Minibinder mutations against a PRC-barrel protein

The starting design is a 90-residue helical minibinder that lays its third helix across a mostly beta-stranded surface of the target, with its first helix touching alongside. The target is a PRC-barrel domain-containing protein from Methanomassiliicoccales.

Target sequence: MELSSVDKKRVISKDGRELGVLYGSTIDTGKWTVLHILVNVSKDAAKELHIKKKLFKPIIINVSTDLVAVVGDVIQLRSTMKELDELF

Starting binder: SESPFAPIEREFLRVERALEEIARLGPRAGPRERRRLRRAIARGERVLRRLKREARREPAPQAEVNNMLLLGLAILSIGRALDDALRAAS

This is the structural model for those sequences.
């Protein structure tokens, strides 16, 4: 087992587009529930979502776990990129 | 009766407790605590792989499976980051 590796899973929209990579999560420890994943949004996805880029800063968005379809080698969302654009 | 996820939750709690102990000790955390953390990470990874296999074989609400996998990823990611930081400092 490789202990030094951190698995930064890719986050993929329903239509197969990369939103970004998993950056973190928000957790309700009273209920053992993950409420959101934090996604470091790719440059291409930021343009598509009309998110203004900030110099020298990553773009981090909160994605409700209600939008997560499957957790596997990648995190597959149940929303298309267009539907995500409408949320942000 | 017990939730079908209770055994897996107990294993993730052990990882969390190991992380809290390392955080509490700070600079006093030594090789013994680092070995305990590495073992907890390894155990958590085995539990996560088991959950993935069980989810493929038996019906379970997808939201519950997703929650447990995301929780496991979060806890293990924190553990790996701490282990890396401790190794770099030594």

On binder helix 3, N66 hydrogen bonds to the backbone of target V68 and A69, and N67 to that of target W32 and V34. Binder L69, L70 and L71 cover a nonpolar patch made of target I27, V34, I37 and V71, while binder L13, E16, L71 and I75 gather around target W32.

All structures here are predicted, and the outcomes are calculated from them rather than measured. Each mutant is compared with the parent sequence, the best binder up to that point.

1. What do L13->R and N67->H do together? Result: The mutant ranks worse and is set aside. In the parent, binder L13 rests against target W32, and binder N67 bonds to the target backbone. The mutant cannot be placed reliably on the target, so its contacts are unknown and neither mutation can be singled out.

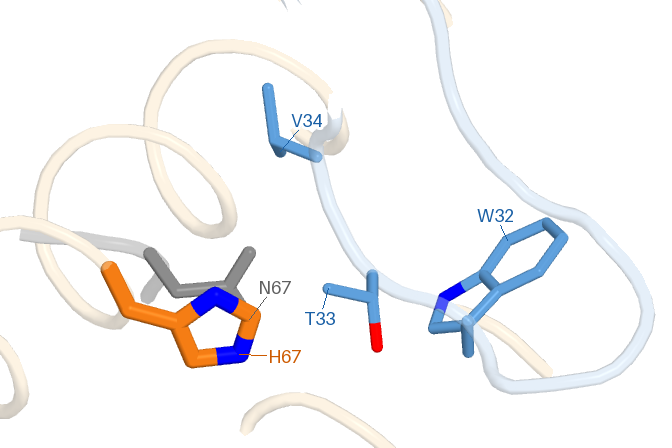
N67->H near target W32, T33 and V34, with the old side chain gray, the new one orange and target residues blue. Dashes in these pictures mark polar contacts in a single prediction; some don't hold up in repeat predictions, and the text doesn't count them.

2. How does the binder fare with I41->W and L70->V? Result: The pair is a large predicted loss. Binder I41, on helix 2, has no consistent target contact, whereas binder L70 nestles among target V34, I37 and V71. No dependable arrangement emerges for the mutant. The shorter valine may underfill that patch, though the bulky tryptophan could also disturb the binder's fold.

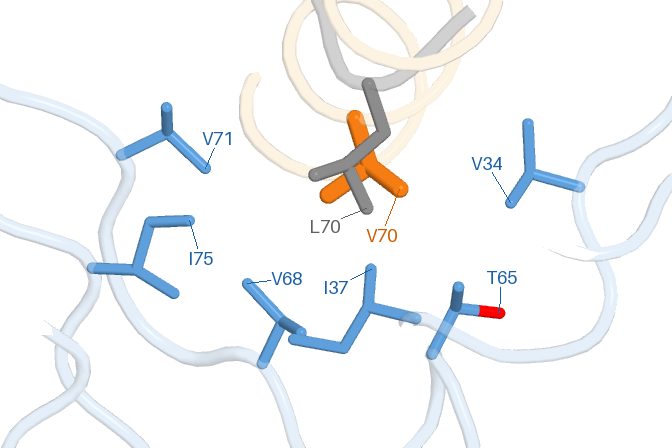
L70->V with target V34, I37, T65, V68, V71 and I75.

3. What follows from L70->I with R80->L? Result: This is a poorer predicted binder. Its position on the target is uncertain. Isoleucine is as large and nonpolar as leucine but branches nearer the backbone, which may fit target V34, I37 and V71 less well. Binder R80 only grazes target L3 and D7 in the parent, but its replacement may contribute too.

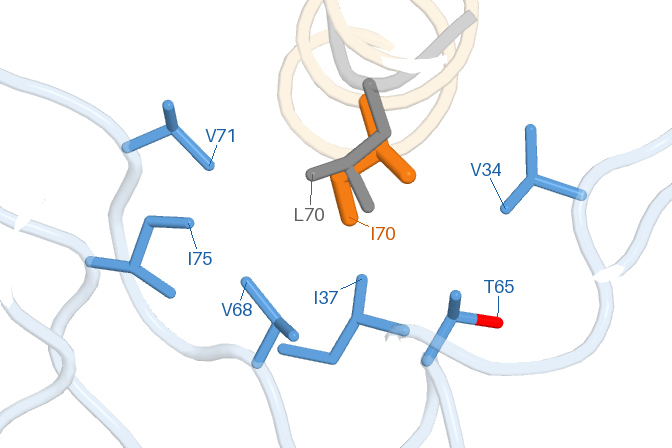
L70->I with target V34, I37, T65, V68, V71 and I75.

4. What is the effect of F12->L and E45->L? Result: The ranking is about the same, and the parent stays. These binder positions, on helices 1 and 2, make no lasting contact with the target before or after, which probably explains the indifference.

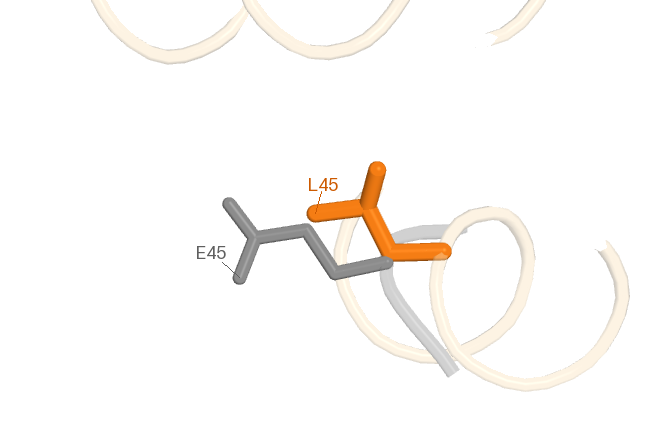
E45->L, with the old binder laid onto the new pose and no target residue close enough to draw.

5. What does N67->H do alone? Result: It is predicted to destabilize the complex. The parent's asparagine bonds to the backbone of target W32 and V34, while the mutant has no reliable placement. A rigid histidine ring may be unable to reproduce the amide's bonding geometry. This mutation is thus enough for a loss without L13->R.

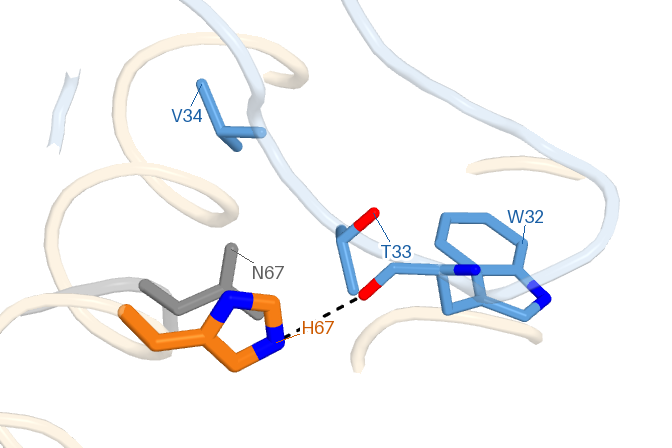
N67->H beside target W32, T33 and V34.

6. How does E9->R, on helix 1, compare? Result: It is a large predicted gain and becomes the parent sequence. The glutamate has no steady target partner, but the arginine hydrogen bonds to the backbone of target W32. Binder N67 gives up its own bond to that residue and settles against target V34. Binder N66 gains contact with target V68, and binder L71 loses touch with target W32 and V34. The benefit could come from adding arginine or from removing glutamate.

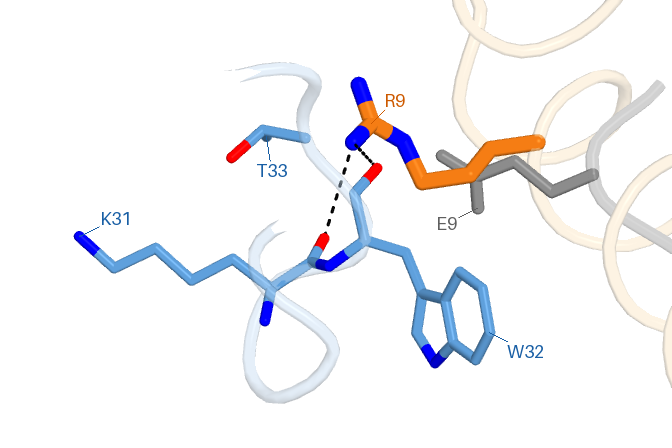
E9->R beside target K31, W32 and T33.

7. What happens with L70->K? Result: The mutant ranks far worse. In this parent the leucine lies against target V34, I37, T65 and V71, and with lysine no trustworthy complex is predicted. Burying a charge among these mostly nonpolar side chains is probably too costly.

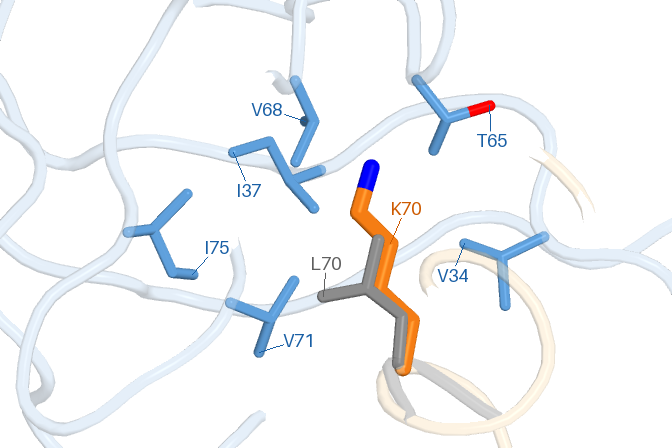
L70->K, laid onto the parent's pose, with target V34, I37, T65, V68, V71 and I75.

8. What does L71->A change? Result: It is predicted to destabilize the complex greatly. The leucine touches target I27, whereas the alanine meets target W32, as binder I75 now does. Binder R9 loses its backbone bond, and binder N67 its packing against target V34. The larger side chain seems to be needed to reach target I27 and keep the nearby contacts seated.

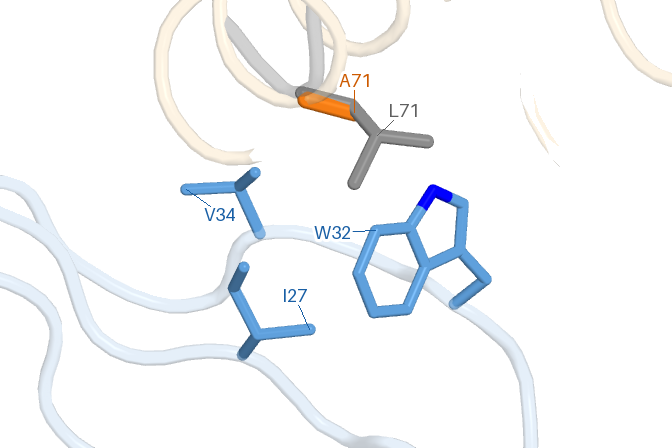
L71->A with target I27, W32 and V34.

9. How do R9->Q and N67->Q fare together? Result: There is little predicted change, and neither is kept. Binder Q9 only brushes target K31 and W32. Binder Q67 preserves the backbone bond and packing at target V34 and adds a hydrogen bond to target T65. The longer amide appears able to do asparagine's job, although the two mutations could be offsetting each other.

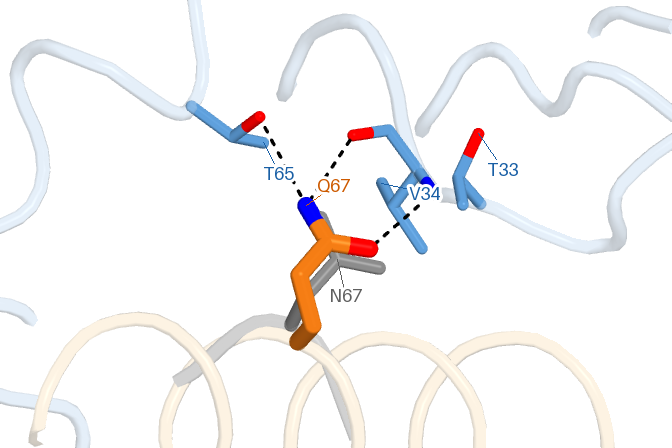
N67->Q with target T33, V34 and T65.

10. What comes of N67->A? Result: The mutant is a far poorer predicted binder. Alanine loses the packing against target T33 and V34 and the bond to the latter's backbone, and a new contact between binder L71 and target W32 does not compensate. Taken with histidine and glutamine, this suggests that the target strand favors an amide partner.

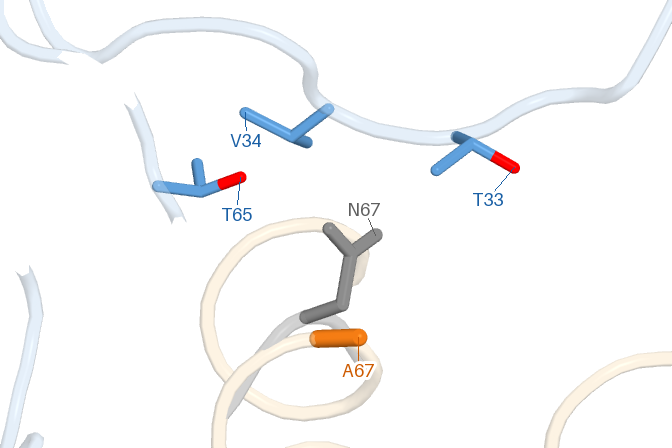
N67->A with target T33, V34 and T65.

11. Where does R9->L rank? Result: It is about level with the parent, which keeps R9. Leucine merely skims target W32, while binder N67 regains its backbone bond there and loses its packing on target V34. Binder L71 also returns to target W32. Arginine's hydrogen bond therefore looks dispensable. The gain in mutant 6 may owe more to removing glutamate, for reasons the contacts do not reveal.

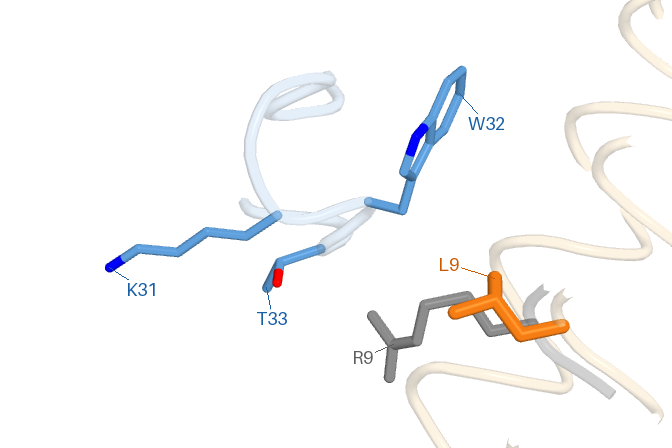
R9->L beside target K31, W32 and T33.

12. What is the effect of N66->I? Result: It is a predicted loss. Isoleucine lies against target V68 and A69, but its side chain cannot hydrogen bond to their backbone as asparagine's does. Binder L70 gains contact with target V68, and binder L71 with target V34, yet this packing apparently cannot replace the polar bonds.

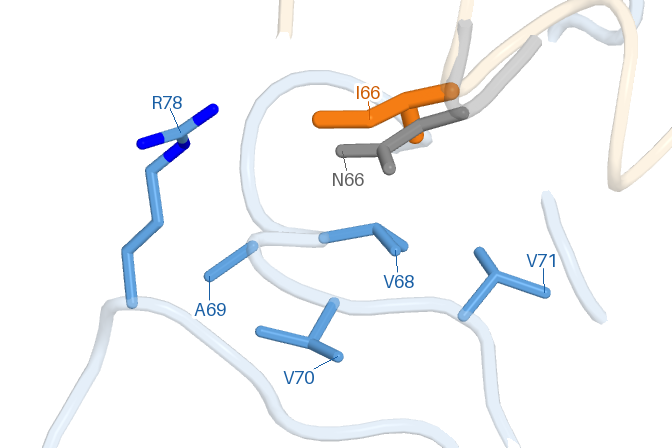
N66->I with target V68, A69, V70, V71 and R78.

13. What do E16->Y and A81->R do together? Result: They are predicted to stabilize the complex, and both join the parent sequence. On helix 1, the tyrosine keeps the contact with target W32 and adds target M1. On helix 3, where alanine has no regular partner, the arginine hydrogen bonds to target S4 and the backbone of target S5, and leans on target V6. Both extend the interface onto the target's N-terminal segment, and either or both may account for the gain.

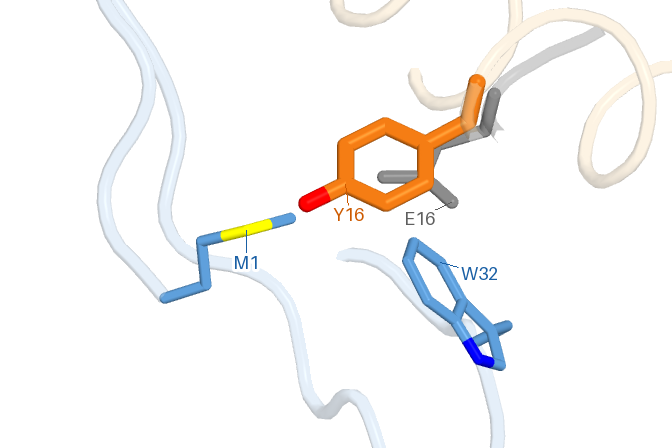
E16->Y with target M1 and W32.

14. How does the binder respond to L70->P? Result: A large predicted loss follows. The mutant finds no convincing position on the target. Proline lacks leucine's reach toward target V34, I37, T65 and V71, and having no backbone NH, it probably distorts helix 3 as well.

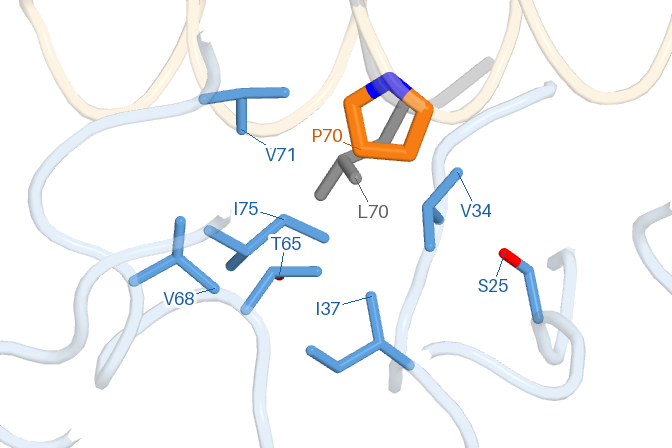
L70->P with target S25, V34, I37, T65, V68, V71 and I75.

15. What does S77->M, on helix 3, change? Result: The ranking barely moves, so serine stays. Its hydrogen bond to target S5 gives way to methionine packing against target V6, L22, Y23 and G24. Binder I41, L70 and L71 pick up contacts, while binder Y16, I78 and R80 lose theirs with target M1, L3 and V6, respectively. These exchanges may roughly cancel.

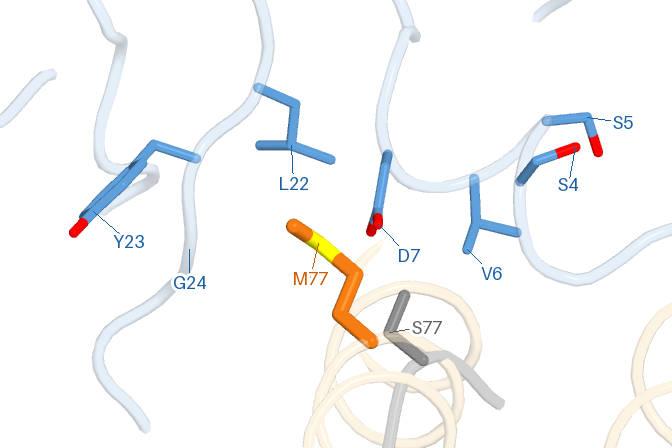
S77->M with target S4, S5, V6, D7, L22, Y23 and G24.

16. How do N66->M and L70->Y compare with the parent? Result: The pair ranks far worse. No reliable complex is available to inspect. Methionine cannot supply the amide's bonds to target V68 and A69, and tyrosine may be too bulky for the patch around target V34 and I37. Their shares of the loss cannot be separated.

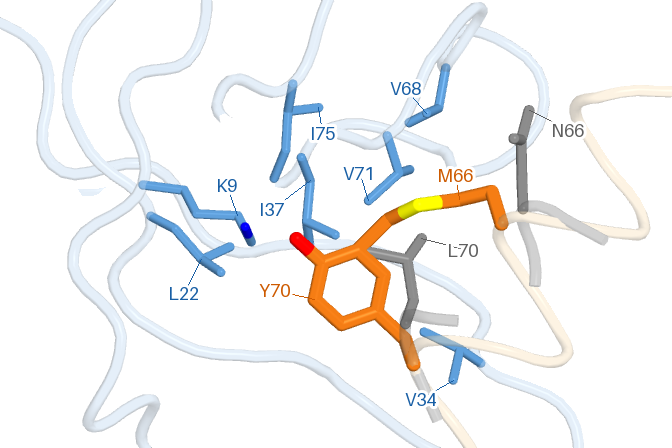
L70->Y and N66->M with target K9, L22, V34, I37, V68, V71 and I75.

17. What happens with S77->L? Result: Predicted binding is essentially unchanged, and the parent stands. Leucine trades serine's bond to target S5 for contact with target V6 and D7. Binder I41, L70 and L71 again gain contacts as binder Y16 and I78 lose some, and binder R81 drops its bond to target S4. As with methionine, added packing seems to be offset elsewhere.

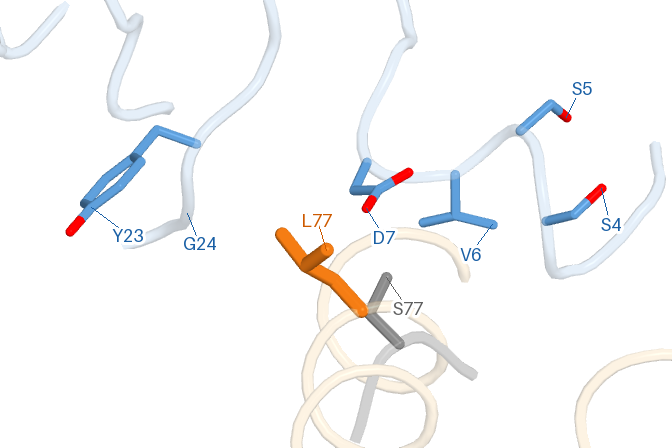
S77->L with target S4, S5, V6, D7, Y23 and G24.

The best design overall is mutant 13, carrying E9->R, E16->Y and A81->R. It ranks far better than the start, and its interface is predicted with confidence.

Final binder: SESPFAPIRREFLRVYRALEEIARLGPRAGPRERRRLRRAIARGERVLRRLKREARREPAPQAEVNNMLLLGLAILSIGRRLDDALRAAS

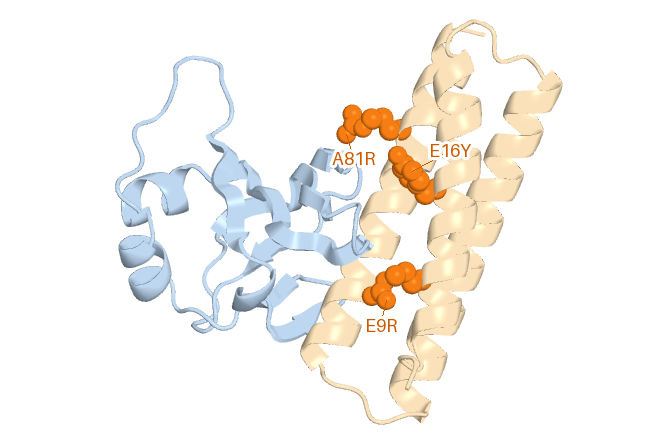
The whole final complex, with the target pale blue, the binder pale orange and side chains that differ from the start as orange spheres.

The predictions favor a binder whose third helix combines nonpolar packing with hydrogen bonds to the target backbone. Binder position 70 does best with leucine against target V34, I37, T65 and V71, and position 71 strongly prefers leucine to alanine. Positions 66 and 67 favor amides: asparagine at 66 for the backbone of target V68 and A69, and asparagine or perhaps glutamine at 67 for that of target V34.

Around this core, the predictions favor arginine or leucine over glutamate at binder position 9, and binder Y16 and R81 as a pair reaching the target's N-terminal segment. Position 77 accepts serine, methionine or leucine. The changes to avoid are lysine or proline at 70, alanine at 71, and loss of the amide at 66 or 67. Valine, isoleucine and tyrosine at 70 also look unfavorable, though each appears only alongside a second mutation.